A binder at this site must cover nonpolar patches on helices while accommodating the charged side chains beside them and the polar backbone of nearby loops. The target is the periplasmic divalent cation tolerance protein CutA from Granulibacter bethesdensis, and the binder is a nanobody. Every complex here is modeled, and every outcome is predicted rather than measured.

Target sequence: MTEEKPVVVYATCADEEEARRIGRALIEACLAACVNMRPHTAIYRWNGQIEEGAEFGLLIKTTASQQEAAMALIRQMHSYELPGILCLHVAGGDPAYLQWICDNAGGQR

Starting nanobody: QVQLQESGGGLVQAGGSLRLSCAASGSTIGDNFVGWYRQAPGKQREFVAISYGDINVAAGSVKGRFTISRDNAKNTVYLQMNSLEPEDTAVYYCNVLDQSDNYWGQGTQVTVSA

Co-folded model of the target and the binder:
């Protein structure tokens, strides 16, 4: 039994241009209802060293049925060999907004 | 209004190959999102491969074995399936998304025998 559920995919990008290119592709491909872009600073350990750098984050409002395709598109378009891509469950939210996400991320029927 | 017709399914032995076709009519596919999805009995529909513009991506479970392509002159999308396994048995659906409109074909059965 399949039930459509909203999810958020979170992805980190190297810079604003990458984030915009990926975000636009997701919207144009109808794999997301909305993509929020935001700058951030990442701090992480890499090859034994603590690194710090500016990145851009994407919050991608999509559905359970579309999230795997969305993540696959992100990975294909991404410049990193190991991009940060996570699918986050939505524990709850405004019903009208949750429905809007489900109505506007295509691929169901 | 886009209409989609899948073809090319059938029975094949493990290790074999099939090429599925999805012919569109009523409008051109162009650079729109196109996806192949599959559904086995009693399971949820899962994505198999997607194409958007110059981007072509296969799901991890079929990576290296399945390839999506399109021929815009024929208004047709293909799924080349190599090294088929019994786990690939499913009804395969073509999907085209156009400005939030969602078009699905009727499906074509693929059965892979051990």
């Amino acid at each position: 039994m399949t039930e459509e559920k909203p999810v958020v995919v979170y992805a980190t990008c190297a810079d604003e241009e990458e984030a915009r290119r990926i975000g636009r592709a997701l919207i144009e491909a109808c794999l997301a209802a909305c993509v929020n872009m935001r700058p951030h600073t990442a701090i992480y350990r890499w090859n034994g060293q603590i690194e710090e750098g500016a990145e851009f984050g994407l919050l991608i409002k999509t559905t359970a049925s579309q999230q795997e395709a969305a993540m696959a598109l992100i990975r294909q378009m991404h410049s990193y060999e190991l991009p940060g891509i996570l699918c986050l469950h939505v524990a709850g939210g405004d019903p009208a907004y949750l429905q809007w996400i489900c109505d506007n991320a295509g691929g169901q029927r | 209004q886009v209409q989609l017709q899948e073809s090319g399914g059938g029975l094949v032995q493990a290790g074999g190959s099939l090429r599925l076709s999805c012919a569109a009519s009523g409008s051109t596919i162009g650079d729109n999102f196109v996806g192949w999805y599959r559904q086995a009995p009693g399971k949820q529909r899962e994505f198999v491969a997607i194409s958007y513009g110059d981007i072509n991506v296969a799901a991890g479970s079929v990576k290296g074995r399945f390839t999506i392509s399109r021929d815009n002159a024929k208004n047709t999308v293909y799924l080349q399936m190599n090294s088929l396994e019994p786990e690939d048995t499913a009804v395969y659906y073509c999907n085209v998304l156009d400005q939030s409109d969602n078009y699905w074909g009727q499906g074509t059965q693929v059965t892979v025998s051990a």

Numbering runs sequentially along each chain, not by an antibody scheme. Edited residues belong to the nanobody, and the residues they touch belong to CutA. Each variant is built on and compared with the baseline, the best design so far.

## Phe33Tyr

Phe33, in CDR1, rests against the target's Ala29 and Leu31. What does an added hydroxyl do?

The variant is predicted to bind worse. It has no reliable placement on the target, so contacts cannot show why.

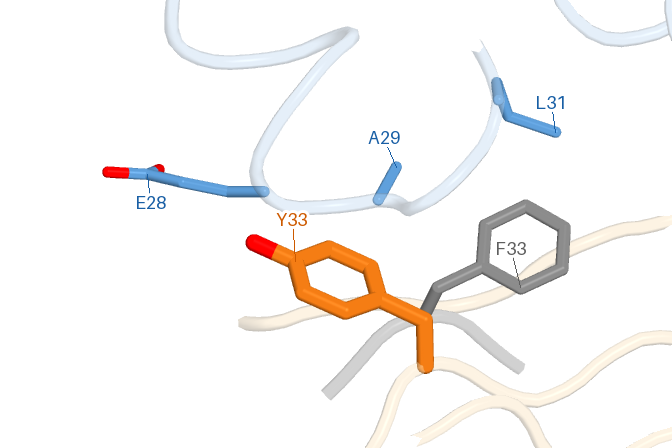
Phe33Tyr near the target's Glu28, Ala29 and Leu31, with the old side chain gray, the new one orange and target residues blue. Only one of the repeated predictions is pictured each time, with dashes for its possible hydrogen bonds; the text follows the consensus of the predictions, so the two can differ.

## Leu97Glu + Ser100Pro

In CDR3, Leu97 lies against Cys30 and Gly106, while Ser100 grazes Cys30. How do an acid and a proline fare?

The calculation disfavors the pair and leaves the pose uncertain. Lost nonpolar contact or a constrained loop could be responsible.

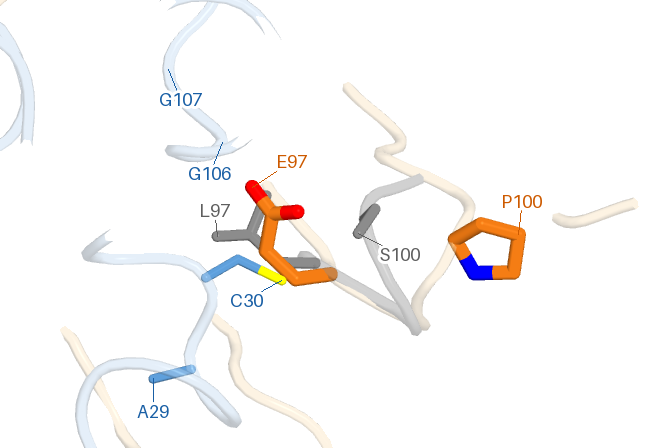
Leu97Glu + Ser100Pro near the target's Cys30, Gly106 and Gly107.

## Leu97Lys + Asn102Trp

Leu97 covers Cys30 and Gly106, and Asn102, also in CDR3, meets Gly107. What about a positive charge and a large ring?

The predicted effect is negative. No dependable complex emerges, and the two edits cannot be judged separately.

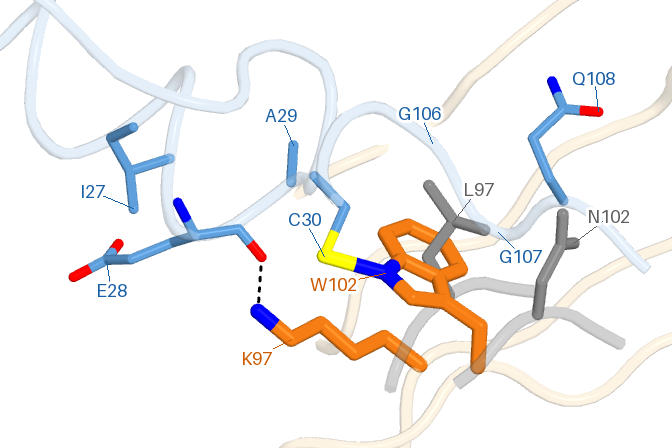
Leu97Lys + Asn102Trp near the target's Cys30, Gly106, Gly107 and Gln108.

## Asn95Tyr

Asn95, at the base of CDR3, makes no lasting target contact. How does tyrosine do here?

This edit is predicted to diminish binding, and the pose is unclear. The ring may disturb neighboring nanobody residues, though no contacts establish that.

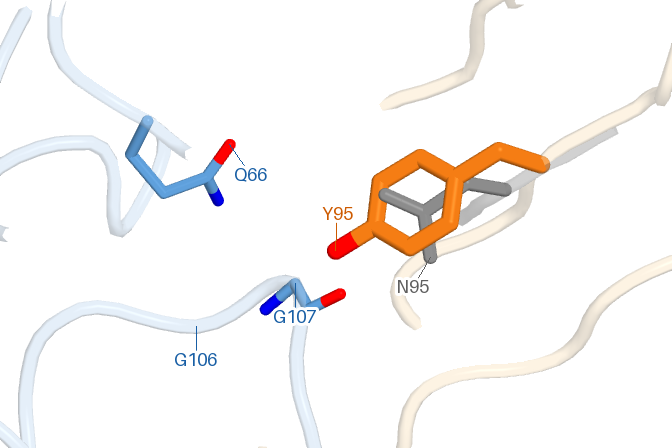
Asn95Tyr with the target's Gln66, Gly106 and Gly107.

## Ile50Arg + Gln99Arg

Ile50, in CDR2, sits on Ala69 and Leu73, and Gln99 in CDR3 brushes Cys30. What happens with arginine at both?

The variant is predicted to bind worse and lacks a trustworthy pose. Burying a charge against the nonpolar helix face is a plausible cost, although either edit could contribute.

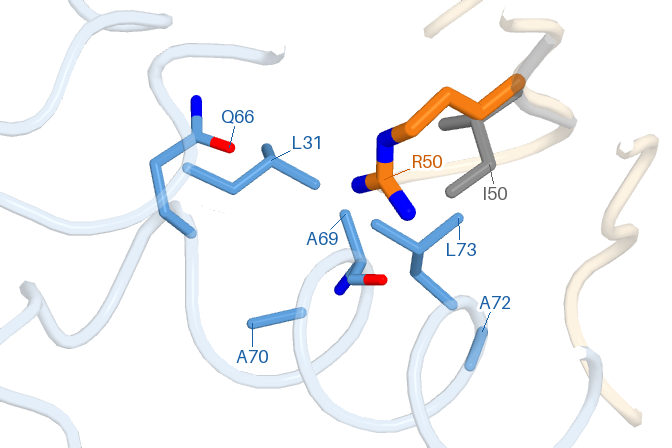
Ile50Arg laid onto the earlier design's pose, near the target's Ala69, Ala72 and Leu73.

## Val57Ala + Ser100Arg

Val57, in CDR2, contacts Ala72 and Gln76, while Ser100 only skims Cys30. What follows from shrinking one and lengthening the other?

The pair is favored by the calculation and enters the baseline. Ala57 keeps valine's partners, and Arg100 finds no steady contact. A methyl group seems sufficient at 57, but the contacts do not explain the gain.

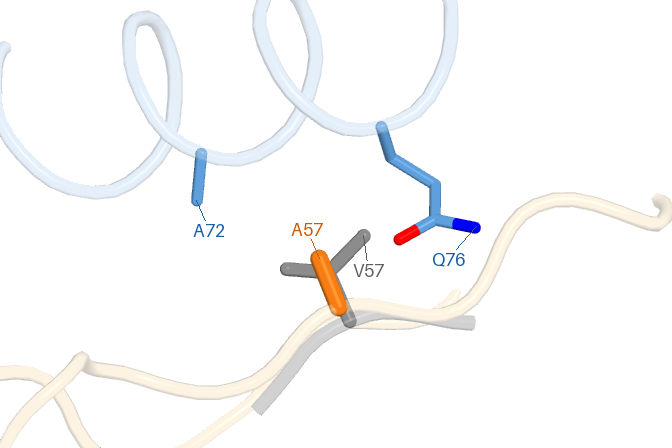
Val57Ala beside the target's Ala72 and Gln76.

## Phe33His + Ile55Leu

Phe33 now touches Ala69 as well as Ala29 and Leu31, and Ile55 in CDR2 leans on Gln76 and Met77. How do a polar ring and a shifted branch compare?

They are predicted to diminish binding, with no settled pose. Histidine may suit its nonpolar neighbors poorly, or leucine may have the wrong shape.

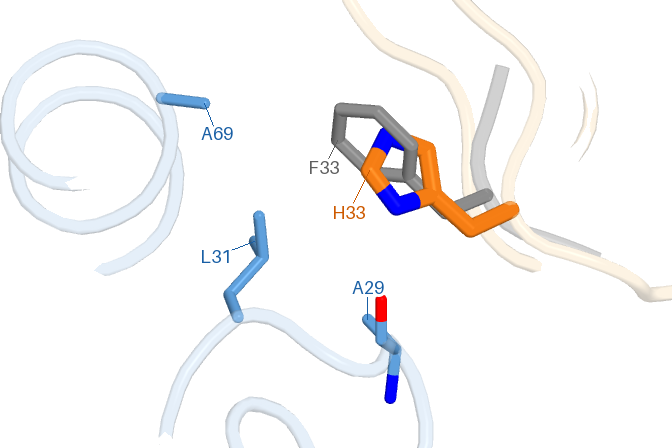
Phe33His near the target's Ala29, Leu31 and Ala69.

## Phe33Trp + Ile50Leu

Phe33 contacts Ala29, Leu31 and Ala69, and Ile50 spans Ala69, Ala72 and Leu73. What if both change shape but stay hydrophobic?

The predicted effect is strongly negative, and the placement is unreliable. Both positions border Ala69, so crowding is possible. Hydrophobicity alone appears insufficient.

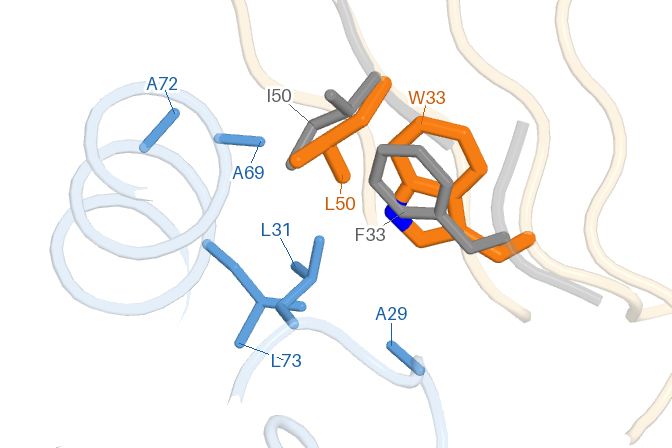
Phe33Trp + Ile50Leu near the target's Ala29, Leu31, Ala69 and Leu73.

## Phe33Tyr + Asp101His

Phe33 has the same partners, and Asp101 in CDR3 grazes Gly107. How does tyrosine fare on this baseline, alongside a histidine?

Predicted binding is about unchanged, so the baseline stays. Tyr33 keeps the ring's contacts, and His101 brushes Gly107 and Gln108. Tyrosine's earlier penalty therefore seems to depend on the surrounding sequence.

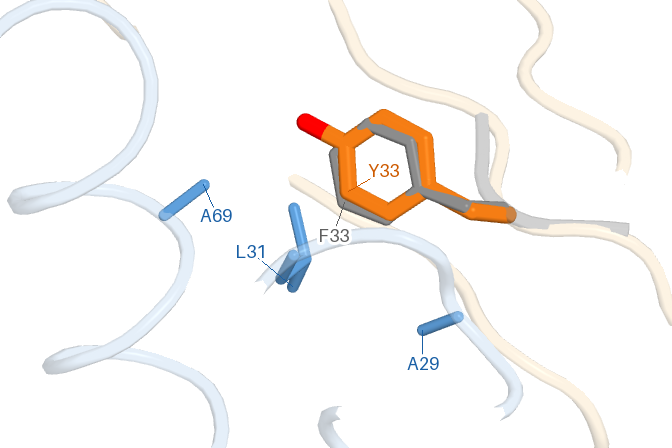
Phe33Tyr beside the target's Ala29, Leu31 and Ala69.

## Leu97Phe + Asp98Glu

Leu97 rests on Cys30 and Gly106, and its neighbor Asp98 skims Cys30. What does enlarging both do?

The calculation disfavors this variant and cannot place it with confidence. Added bulk may fit poorly against the target's loops, but neither edit is isolated.

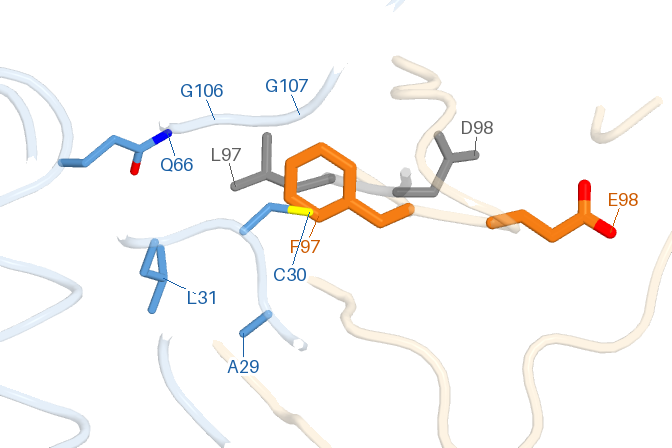
Leu97Phe + Asp98Glu near the target's Cys30, Leu31 and Gly106.

## Ile55Val

Ile55 meets Gln76 and Met77. Does removing one carbon matter?

The predicted effect is neutral, and the baseline keeps isoleucine. Valine reaches the same residues, suggesting that the extra carbon contributes little.

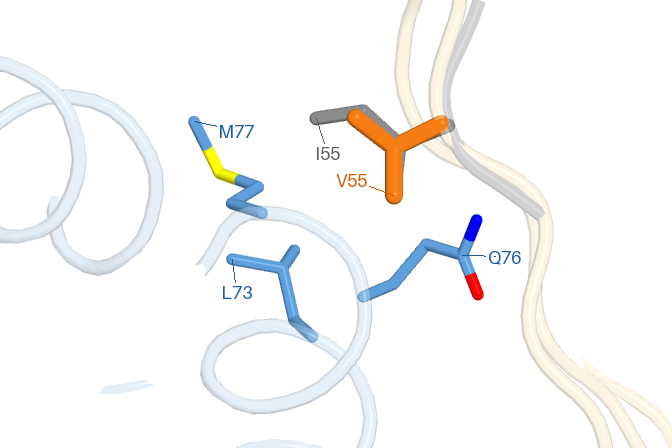
Ile55Val beside the target's Leu73, Gln76 and Met77.

## Ile50Lys

Ile50 lies across Ala69, Ala72 and Leu73. What does lysine do as a lone edit?

It is predicted to bind far worse, with no credible pose. An amine here would probably shed water without finding a compensating partner, and isoleucine's close fit would be lost.

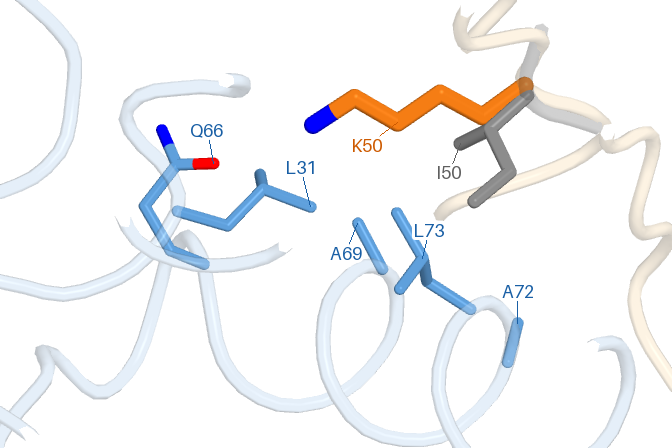
Ile50Lys laid onto the earlier design's pose, near the target's Ala69, Ala72 and Leu73.

## Gln99Asp

Gln99 has only a glancing contact with Cys30. How does a short acid compare?

The calculation finds little difference, and the edit is not kept. Asp99 grazes Cys30 too, so this position probably remains largely exposed to water.

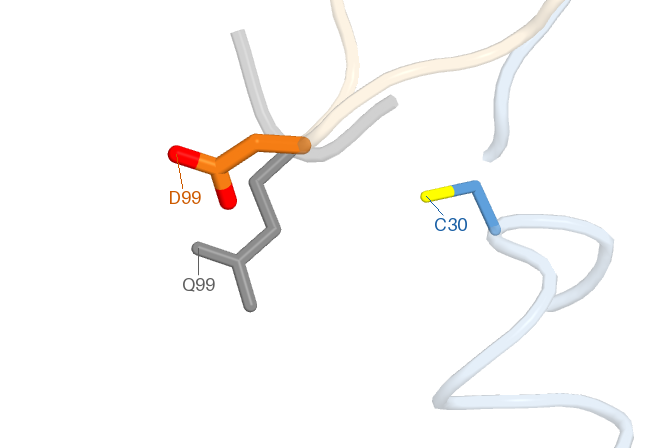
Gln99Asp near the target's Cys30.

## Phe33Leu

Phe33 touches Ala29, Leu31 and Ala69. What if an aliphatic side chain replaces the ring?

The edit is predicted to boost binding and joins the baseline. Leu33 retains Ala29 and Leu31 but lets go of Ala69. A smaller nonpolar group may settle more comfortably here, consistent with no variant bearing another ring having improved.

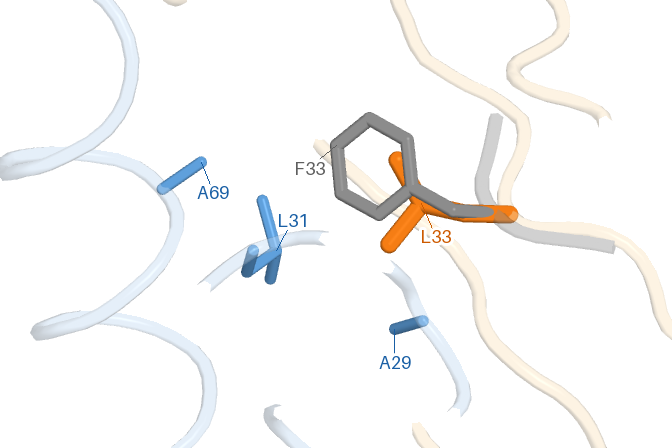
Phe33Leu with the target's Ala29, Leu31 and Ala69.

## Tyr52Met

Tyr52, in CDR2, contacts Ala25, Glu28, Ala29 and Leu73, and hydrogen-bonds to Glu28. What does flexible methionine make of this spot?

The variant is predicted to bind worse. Met52 holds only Ala25 and Ala29. Losing both the ring's breadth and the hydrogen bond likely explains the drop.

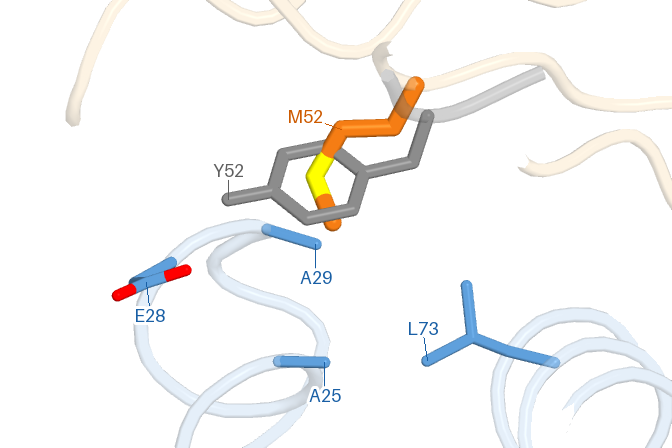
Tyr52Met near the target's Ala25, Glu28, Ala29 and Leu73.

## Ile50Trp + Ala57Tyr

Ile50 sits on Ala69 and Leu73, and Ala57 on Ala72 and Gln76. How do two aromatic rings fare along this helix?

The calculation strongly disfavors them, and the pose is indeterminate. Where compact side chains already reach the target, large rings may hold the surfaces apart.

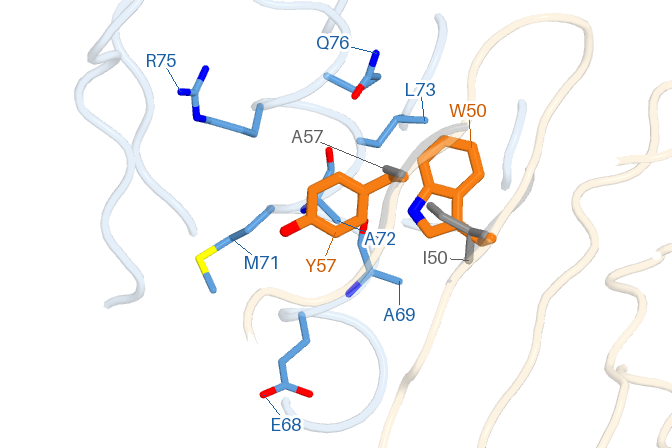
Ile50Trp + Ala57Tyr laid onto the earlier design's pose, near the target's Ala69, Ala72, Leu73 and Gln76.

## Leu97Arg + Gln99Asn

Leu97 lies against Cys30 and Gly106, and Gln99 brushes Cys30. What do arginine and a shorter amide bring?

The predicted effect is positive, and both edits are carried forward. Arg97 hydrogen-bonds to Gln66 and the Cys30 backbone while resting on Gly106, whereas Asn99 still only grazes Cys30. The nanobody's Arg100 and Asn102 gain backbone-to-backbone hydrogen bonds with the target's Gln108, although Tyr52 loses its packing against Glu28.

The contacts point to Arg97, whose guanidinium can donate hydrogen bonds in several directions. Charge alone may not suffice, since the earlier lysine variant was disfavored, albeit with a second edit.

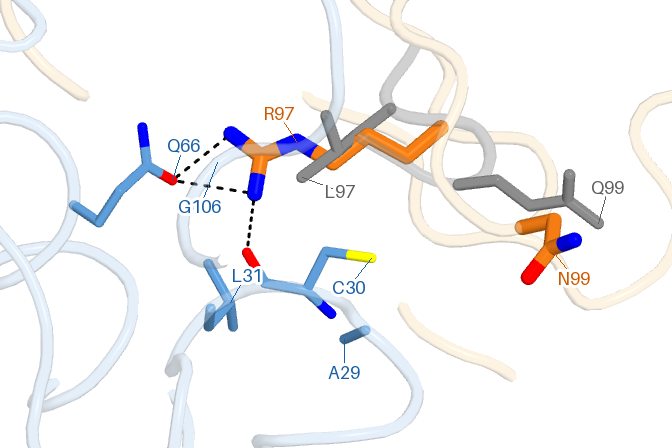
Leu97Arg + Gln99Asn near the target's Cys30, Gln66 and Gly106.

## Asn56Gln + Arg97Asn

Asn56, in CDR2, skims Gln76, while Arg97 links Cys30, Gln66 and Gly106. What happens with a longer amide at 56 and a short one at 97?

This variant is predicted to bind far worse. Gln56 remains peripheral, and Asn97 merely rests on Cys30. The hydrogen bonds from 97 vanish, as do the backbone bonds to Gln108, suggesting that arginine's reach helps organize CDR3.

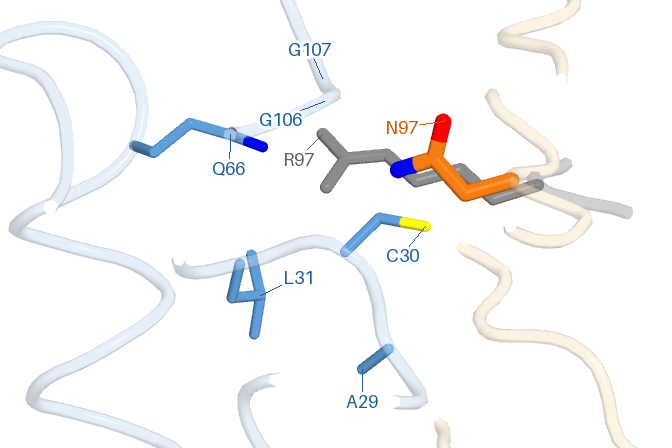
Arg97Asn near the target's Cys30, Gln66 and Gly106.

## Gly53Lys + Asp101Arg

Gly53, in CDR2, has no steady target contact, and Asp101 grazes Gln108. What do two more positive side chains do?

They are predicted to boost binding and become part of the baseline. Lys53 forms a salt bridge with Glu28, while Arg101 only brushes Gln108. Arg97 also gains packing against Cys30 and a hydrogen bond to the Gly106 backbone. The salt bridge is an attractive explanation, but Arg101 could help indirectly through CDR3.

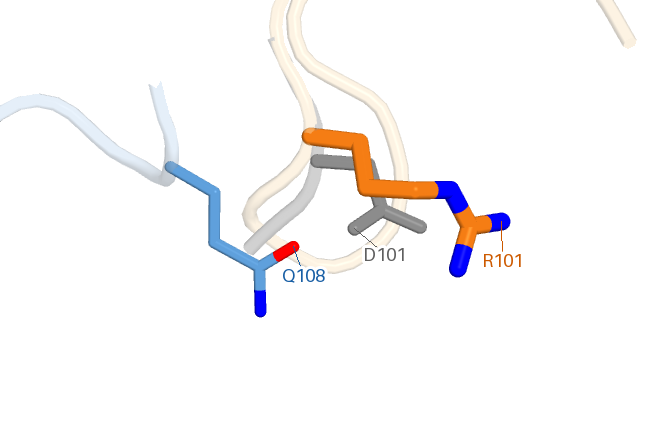
Asp101Arg near the target's Gln108.

## The resulting design

That last variant is the best overall. It carries Phe33Leu + Gly53Lys + Val57Ala + Leu97Arg + Gln99Asn + Ser100Arg + Asp101Arg and is predicted to bind far better than the start, with a confidently modeled interface.

Final nanobody: QVQLQESGGGLVQAGGSLRLSCAASGSTIGDNLVGWYRQAPGKQREFVAISYKDINAAAGSVKGRFTISRDNAKNTVYLQMNSLEPEDTAVYYCNVRDNRRNYWGQGTQVTVSA

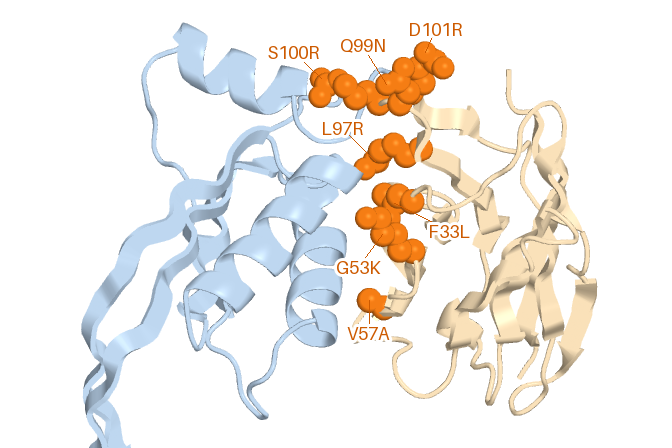
The final complex, with the target pale blue, the nanobody pale orange and side chains that differ from the start as orange spheres.

## What CutA wants from a binder

On the nonpolar surface, the predictions favor modest side chains: Leu33 against the target's Ala29 and Leu31, Ile50 against Ala69 and Leu73, and Ala57 against Ala72. Isoleucine or valine serves at 55, beside Gln76 and Met77. Framework Phe47 covers Glu68, Ala69 and Ala72, though no edit tests it.

Around the target's Glu28, they favor Tyr52 for packing and hydrogen bonding, with Lys53 supplying an opposite charge. At the loops, they favor a long hydrogen-bond donor, Arg97, which reaches Gln66 and the backbones of Ala29, Cys30 and Gly106. The nanobody's Arg100 bonds to Asn104 and Gln108, and its Asn102 to Gly106 and Gln108. Positions 99 and 101 make only slight contact.

The predictions argue against charge at 50, methionine at 52 and tyrosine at 95. Less directly, because the edits came in pairs, they discourage tryptophan at 33 or 50, tyrosine at 57 and the alternatives to arginine tried at 97. One possible liability remains untested: framework Lys63 lies close to the like charge of the target's Arg75.